# A nanobody against a Lacrimispora cupin

The nanobody covered a patch of strands and bordering loops on a cupin domain-containing protein from Lacrimispora sp. The strands offered valine, leucine and isoleucine side chains beside a glutamine, and the loops carried several acidic residues.

Target sequence: MFNYNSASPSNLDNTCFRSQPLAPTDYGPNPFTIDISKAVINNNAFRTALWTGAHLQLTLMSIQVGDEIGLEMHPDDDQFLYIESGHGVVLMGTQEDYLYFQQPIFTNSAVFIPAGIWHNVINTGEIPLKLFSIYAPPHHPWGTIHQTKAVAEADANHY

Starting nanobody: QVQLQESGGGLVQAGGSLRLSCAASGRISSIFGMGWYRQAPGKERELVATIFLGRSTNYADSVRGRFTIARDNAKNTVYLQMNSLNPEDTAVYYCNAKRPDLDRPGVDEYWGQGTQVTVSS

Predicted starting complex, target first:
């Protein structure tokens, strides 16, 4: 299902640009294109799956000021992050209590997280940290939307 | 500028415990990590523990399981609980705070004046 922010011949409501998606939708695995910069900026959910295919998944993320993605490790996925807006720090390490890699991240930063590496991302700035993430292979169920970090943590208990 | 005030050092017998504290003041809004390093006479300064915003932590192998770091965000203060102390833990303990450099890649670090911990056999 396409996002109604794309060209539509329908009524005036379909021509209004909103600061949030009209409905959370995952457009995978169909062929799809989008202005990713606008999609990331307009996302206000903690996590929104935008496109889930057989071999990769793209999610949009928005991390509140003073908050974080959360410490985690994916044994079977590489993960890529691209920072569209905001300032933060990425932490990585071989053990959950030994995060030896510590680097500031900001607009246009790319982050490469190998499978098996403990990692976290912290918003150290004064505005929401907005980014997209690619998992290879896919990590979250098709169509996942976590409005808040708390929802994401609750959902993780069901995996 | 960031100012760091340590307290809680002193003399303790082997097997004992101490709790260090470090309060941060000044330009603290973007500090993402706080903790302790230590330096024994004739040795290089080494990591003891760091706690990051969001509760992620680093520990040196030599203190893992014996020391615990915690943060009180309301007071901008971090605590190091040091249990099962031995004479090898004798050192000056320095508070450390980490801030991202906003103008270039890198991390700015700030240091306290240090507090002596002495563990007698």
């Amino acid at each position: 299902m396409f996002n109604y922010n794309s060209a539509s011949p329908s009524n005036l409501d379909n021509t209004c640009f909103r600061s949030q998606p009209l409905a959370p939708t995952d457009y995978g695995p169909n062929p799809f294109t989008i202005d990713i910069s606008k999609a990331v900026i307009n996302n206000n959910a903690f996590r929104t799956a935008l496109w889930t295919g057989a071999h990769l998944q793209l999610t949009l993320m928005s991390i509140q000021v003073g908050d974080e993605i959360g410490l985690e490790m994916h044994p079977d996925d590489d993960q890529f992050l691209y920072i569209e807006s905001g300032h933060g720090v990425v932490l990585m390490g071989t053990q959950e209590d030994y995060l030896y890699f510590q680097q500031p991240i900001f607009t246009n930063s790319a982050v490469f997280i190998p499978a098996g590496i403990w990692h976290n991302v912290i918003n150290t700035g004064e505005i929401p940290l907005k980014l997209f993430s690619i998992y290879a292979p896919p990590h979250h169920p098709w169509g996942t939307i976590h409005q808040t970090k708390a929802v994401a943590e609750a959902d993780a208990n069901h995996y | 500028q960031v100012q760091l005030q340590e307290s809680g050092g002193g003399l303790v017998q082997a097997g004992g415990s101490l709790r260090l504290s470090c309060a941060a003041s000044g330009r603290i809004s973007s500090i993402f990590g706080m903790g302790w390093y230590r330096q024994a006479p004739g040795k290089e300064r080494e990591l003891v523990a760091t706690i990051f915003l969001g509760r992620s932590t680093n520990y040196a192998d030599s203190v893992r399981g014996r020391f615990t770091i915690a943060r009180d965000n309301a007071k901008n203060t971090v605590y190091l609980q040091m249990n099962s102390l031995n004479p090898e833990d004798t050192a000056v303990y320095y508070c450390n705070a980490k801030r991202p450099d906003l103008d270039r890649p890198g991390v700015d670090e700030y240091w306290g004046q240090g507090t002596q911990v002495t563990v007698s056999s």

All structures and binding changes here were predicted by a computational model, not observed. Numbering is sequential along each chain and follows no antibody scheme, and every swap was made in the binder.

## The strand face and its rim

The first mutant was Phe32Gly/Phe52Met/Pro100Thr. In the starting design, Phe32 lay against the target's Val89 and Thr124, Phe52 against its Leu91 and Gln102, and Pro100 against its Val89. The predicted effect on binding was unfavorable, and the starting design stayed. The model could not place the mutant with confidence. Removing two aromatic rings probably cost much of the hydrophobic contact, though no single swap could be blamed.

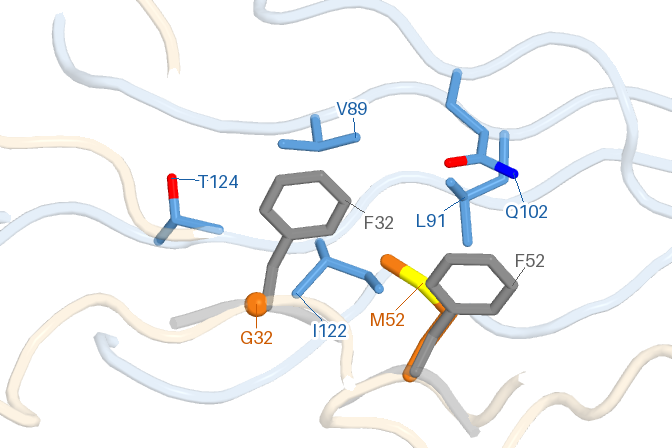
Phe52Met and Phe32Gly laid onto the earlier pose near the target's Val89, Leu91 and Ile122, with old side chains gray, new ones orange and target residues blue. Throughout, dashed lines are the polar contacts of just the one model drawn; the discussion ignores those that don't recur across predictions.

Pro105Glu replaced a CDR3 proline that only grazed the target's Pro104. The target was predicted to be bound far better, and this became the best design so far. Glu105 rested against the target's Phe106, so its longer reach, or a backbone freed from proline, may explain the gain.

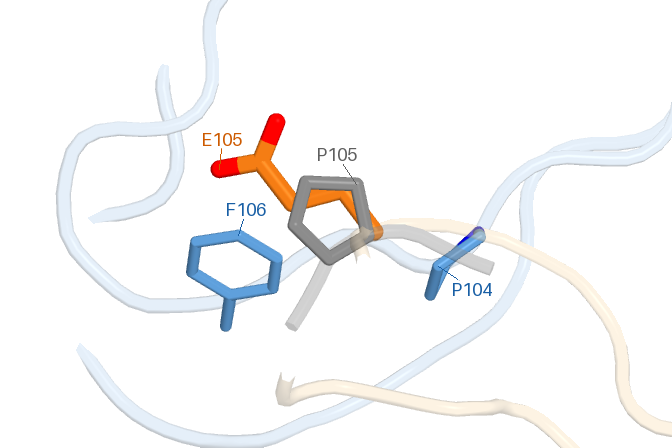
Pro105Glu beside the target's Pro104 and Phe106.

Next came Asn58Gln/Leu102Ser/Glu105Arg. Asn58 had touched the target's Tyr98 and Leu99, hydrogen-bonding to the latter's backbone, while Leu102 met the target's His87 and Glu105 its Phe106. The combination was neutral for predicted binding and was not kept. Gln58 hydrogen-bonded to the target's Gln102, and Ser102 let go of His87, which the binder's Arg104 picked up. Arg105 still lay on Phe106, suggesting that length mattered more there than charge.

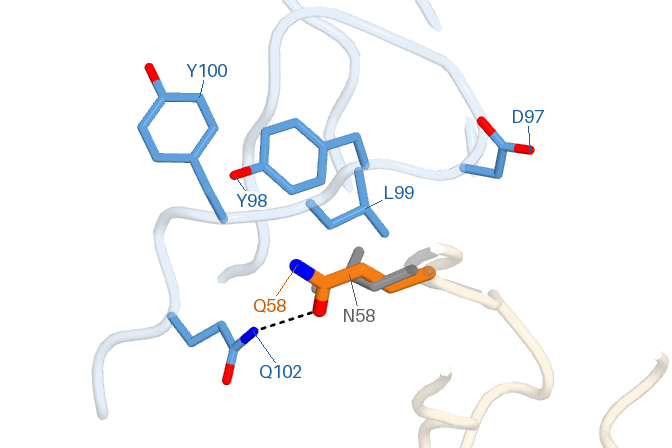
Asn58Gln near the target's Tyr98, Leu99 and Gln102.

Phe32Tyr/Asn58Gln/Pro100Val altered Phe32, now on the target's Val89 and Leu91, Asn58, on its Tyr98 and Leu99, and Pro100, on its Val89. The model expected improved binding, and all three swaps were carried forward. Tyr32 kept Val89 and hydrogen-bonded to the target's Gln102, Val100 covered Val89 and Thr124, and Gln58 bonded to the backbone of the target's Glu96. The binder's Leu53 also gained Gly66 and Thr124, while its Tyr59 and Arg64 lost contacts with the target's Asp97. Fuller coverage of the strands plausibly helped, but the credit could not be divided.

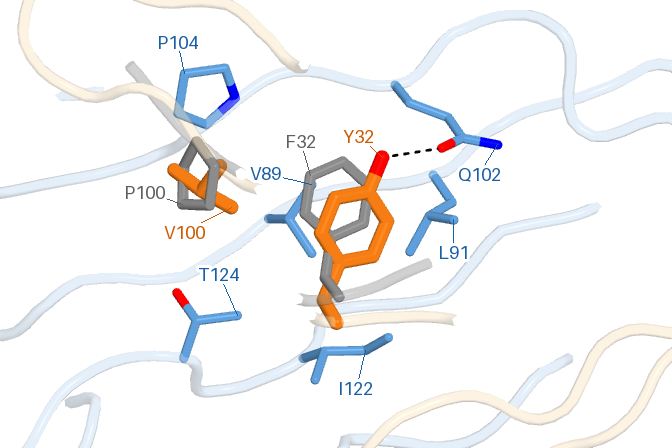
Phe32Tyr and Pro100Val against the target's Val89, Gln102 and Thr124.

In Arg55Gly/Lys98Glu/Val107Leu, the original Arg55 had just brushed the target's Glu68, Lys98 had brushed its Gln102, and Val107 had leaned on that same glutamine. The predicted effect was neutral, so the swaps were dropped. Gly55 and Glu98 remained marginal, while Leu107 spread across the target's Val89 and Gln102 to Pro104. New hydrogen bonds joined the binder's Gly54 and Ser56 to the target's Lys149 and Leu71. The contacts did not explain why these additions brought no gain.

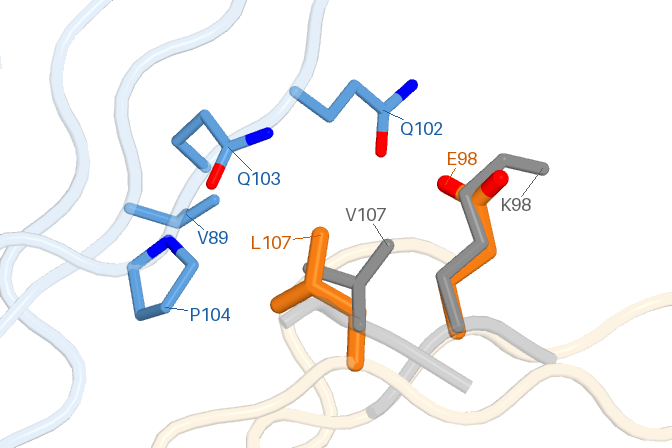
Val107Leu and Lys98Glu near the target's Val89, Gln102, Gln103 and Pro104.

## CDR2 and the patch around the target's Ile122

Tyr32Leu/Ser56Tyr/Lys98Gln replaced Tyr32, on the target's Val89 and Gln102, Ser56, hydrogen-bonded to its Glu68 and Asn120, and Lys98, which skimmed its Gln102. Predicted binding was worse than for the best design so far, which stood. The nanobody adopted a different pose, with Leu32 on the target's Val89 and Pro104, Tyr56 on its Leu91, Leu99 and Ile122, and Gln98 free of lasting contact. The new packing apparently did not repay the lost ring and hydrogen bonds.

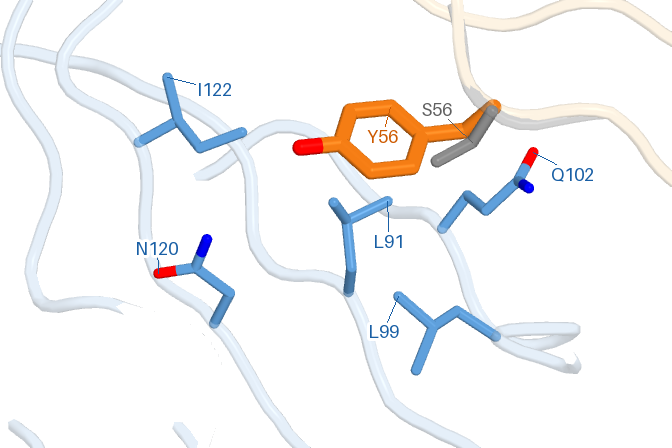
Ser56Tyr near the target's Leu91, Leu99 and Ile122, with the old binder laid onto the new pose.

Phe52Tyr/Leu102Thr/Gly106Val changed Phe52, which lay across the target's Leu91, Leu99 and Ile122, Leu102, on its His87, and Gly106, loosely beside its Gln103 and Pro104. In the model this was binding-neutral, and it was set aside. Tyr52 held Leu91 and Ile122, Thr102 released His87, and Val106 stayed peripheral. Another aromatic ring seemed acceptable at 52, and the His87 contact dispensable.

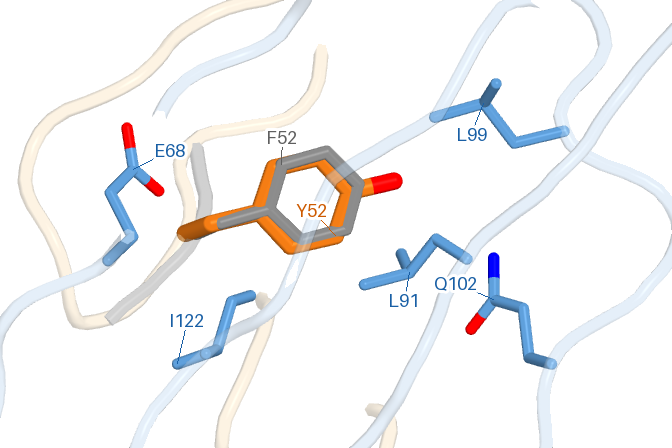
Phe52Tyr by the target's Leu91, Leu99 and Ile122.

Phe52Ile changed only that ring over the target's Leu91, Leu99 and Ile122. The model expected greatly diminished binding, and Phe52 stayed. Ile52 reached only Ile122, while the binder's Leu53 lost the target's Thr124 and Gln58 lost its Leu99. Hydrophobicity alone seemed insufficient: a short, branched side chain could not span the patch as a broad ring did.

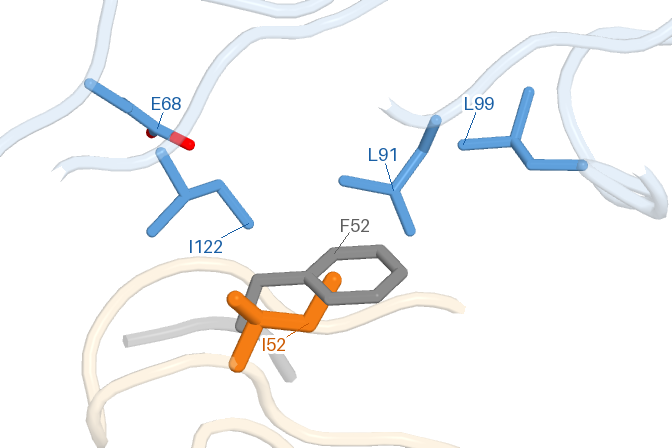
Phe52Ile with the target's Leu91, Leu99 and Ile122.

Leu53Glu replaced the neighboring leucine, which sat against the target's Gly66, Ile122 and Thr124. The prediction was unfavorable, and the leucine was retained. Glu53 touched only Gly66, probably because a carboxylate, which is costly to remove from water, suited this largely nonpolar spot poorly.

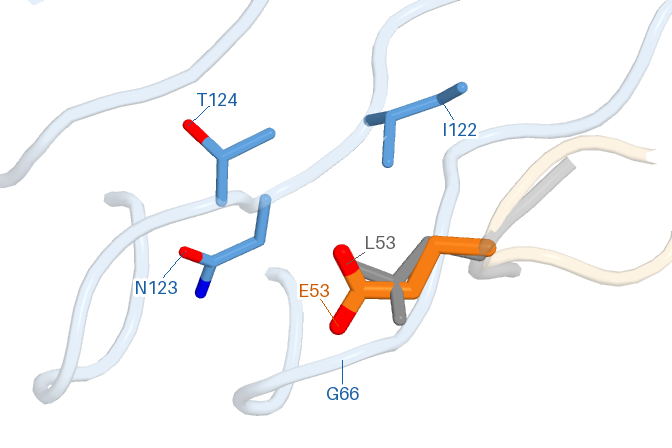
Leu53Glu near the target's Gly66, Ile122 and Thr124.

Phe52Trp/Arg55Gly/Leu102Asn involved Phe52 on the target's Leu91, Leu99 and Ile122, Arg55 at the edge of its Glu68, and Leu102 on its His87. The target was predicted to be bound better, making this the best design so far. Each new residue kept its predecessor's partners. The larger indole may have covered the hydrophobic patch more fully, though none of the three swaps was tested alone.

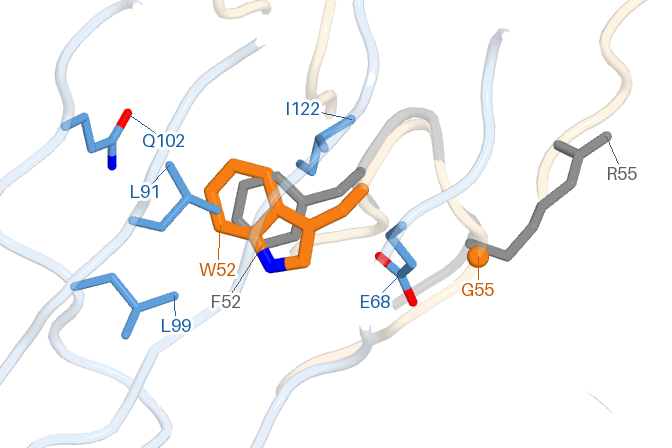
Phe52Trp and Arg55Gly near the target's Glu68, Leu91, Leu99 and Ile122.

## CDR1 and the target's flanking loops

Tyr32Asn replaced the ring that lay on the target's Val89, Leu91 and Gln102 and hydrogen-bonded to the last. This single swap severely hindered predicted binding and was discarded. No reliable placement emerged. Asparagine can form hydrogen bonds, but presumably lacked the reach and flat packing surface of an aromatic ring.

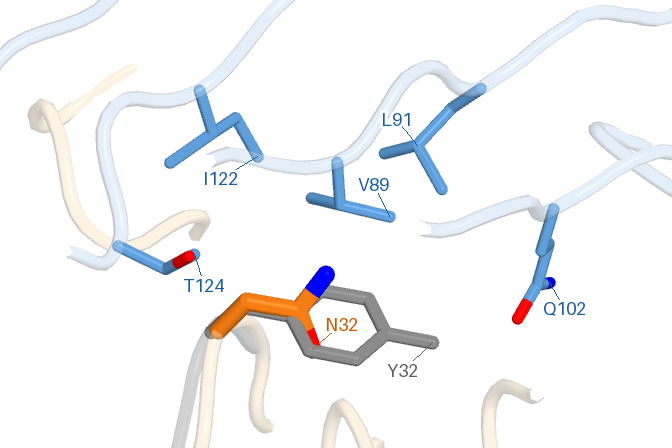
Tyr32Asn near the target's Val89, Leu91 and Gln102.

In Gly54Leu/Ser56Phe/Glu105Asp, Gly54 had sat lightly against the target's Gly66 to Glu68, Ile122 and Lys149. Ser56 had hydrogen-bonded to the target's Glu68, and Glu105 had touched its Phe106. The model expected much weaker binding, so nothing was kept. It found no convincing pose. Bulk at 54 and 56 may have crowded the target's loop, and the shorter aspartate may have contributed.

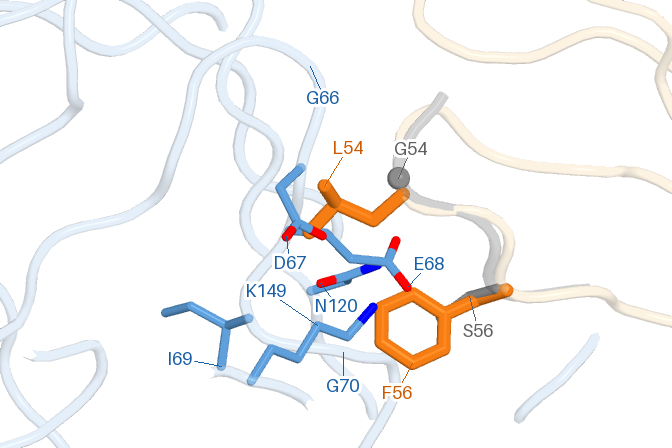
Ser56Phe and Gly54Leu laid onto the earlier pose beside the target's Gly66, Asp67, Glu68 and Lys149.

Ile28Thr changed a CDR1 residue with no persistent target contact. The prediction was neutral, and Ile28 stayed. Thr28 made no lasting contact either, consistent with a position outside the interface.

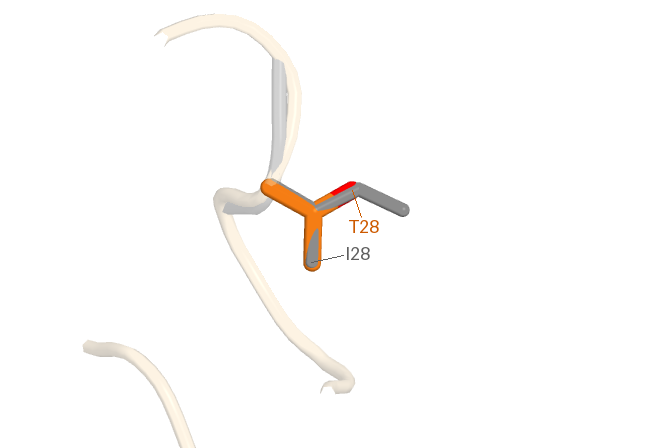
Ile28Thr, with no target residue close enough to be drawn.

Leu53Tyr/Ser56Tyr/Lys98Asp replaced Leu53, on the target's Gly66, Ile122 and Thr124, Ser56, bonded to its Glu68, and Lys98, now resting on its Gln102. The target was predicted to be bound far worse, and the mutant was dropped. Its position on the target was uncertain. Every mutant with a ring at 56 had now scored poorly, suggesting a need for something small and polar, although each carried other swaps.

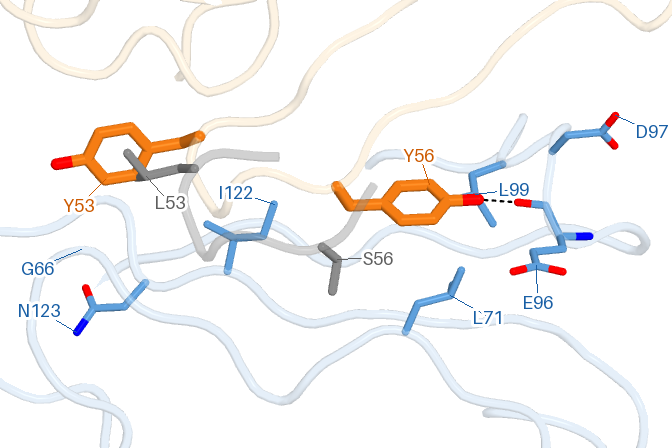
Ser56Tyr and Leu53Tyr with the target's Gly66, Leu71, Leu99 and Ile122.

## CDR2 and CDR3 side chains

Trp52Ile/Leu53Ile/Gln58Ile changed Trp52, on the target's Leu91, Leu99 and Ile122, Leu53, on its Gly66, Ile122 and Thr124, and Gln58, which touched its Leu99 and bonded to the Glu96 backbone. The swaps hindered predicted binding and were not adopted. Ile52 again reached only Ile122, Ile53 lost Thr124, and Ile58 met the target's Leu71 and Asp97 without a hydrogen bond. The binder's Glu105 also left the target's Phe106. The missing ring was a likely contributor, given Phe52Ile.

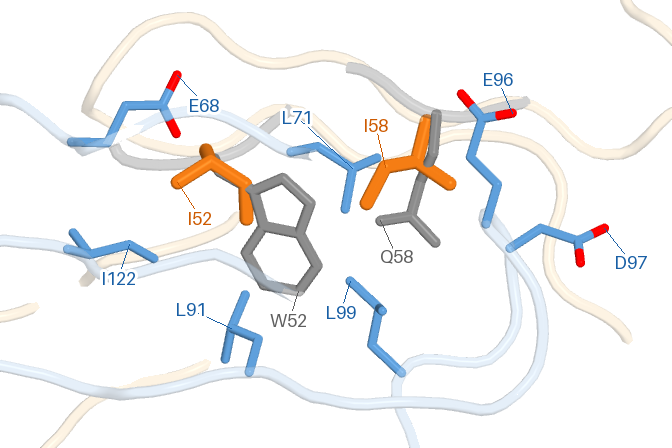
Trp52Ile and Gln58Ile near the target's Leu91, Glu96, Leu99 and Ile122.

Arg99Tyr altered a CDR3 residue that had no regular partner on the target. The model expected essentially unaltered binding, and Arg99 stayed. Tyr99 found no partner either, and the binder's Val107 simply took over from Lys98 against the target's Gln102.

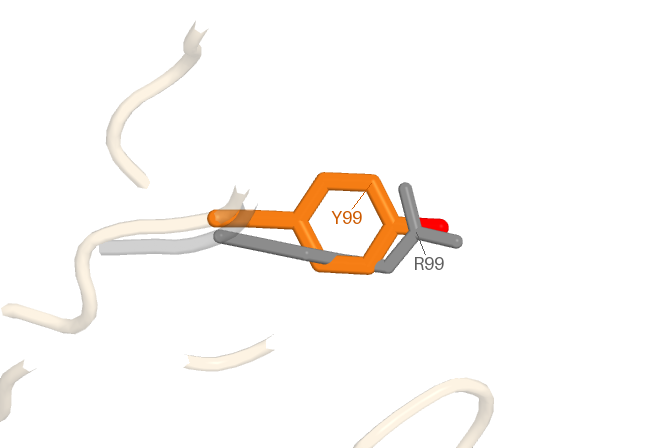
Arg99Tyr, with no target residue near enough to be drawn.

## What this surface wants

The best design overall carried Phe32Tyr/Phe52Trp/Arg55Gly/Asn58Gln/Pro100Val/Leu102Asn/Pro105Glu. Its interface was modelled with confidence, and its predicted binding was far better than that of the starting nanobody.

Final nanobody: QVQLQESGGGLVQAGGSLRLSCAASGRISSIYGMGWYRQAPGKERELVATIWLGGSTQYADSVRGRFTIARDNAKNTVYLQMNSLNPEDTAVYYCNAKRVDNDREGVDEYWGQGTQVTVSS

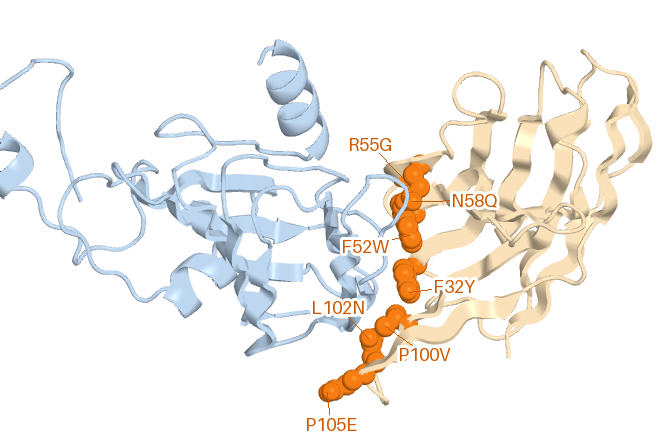
The final complex, with the target pale blue, the binder pale orange and the side chains that differ from the start as orange spheres.

The predictions favored two aromatic anchors: binder position 32 over the target's Val89, Leu91 and Gln102, and position 52 over its Leu91, Leu99 and Ile122. Tyrosine and tryptophan filled them in the best design. They also favored leucine at 53 against the target's Ile122 and Thr124, and a long side chain such as glutamate at 105 to reach its Phe106.

With less certainty, since these were never changed alone, they favored glycine at 54, serine at 56 bonding to the target's Glu68, glutamine at 58 by its Glu96 backbone, and valine at 100 on its Val89. Binder positions 28, 55, 99 and 102 appeared tolerant. The changes to avoid, on these predictions, were nonaromatic residues at 32 or 52, an acidic residue at 53, a return to proline at 105, and probably bulk at 54 or 56.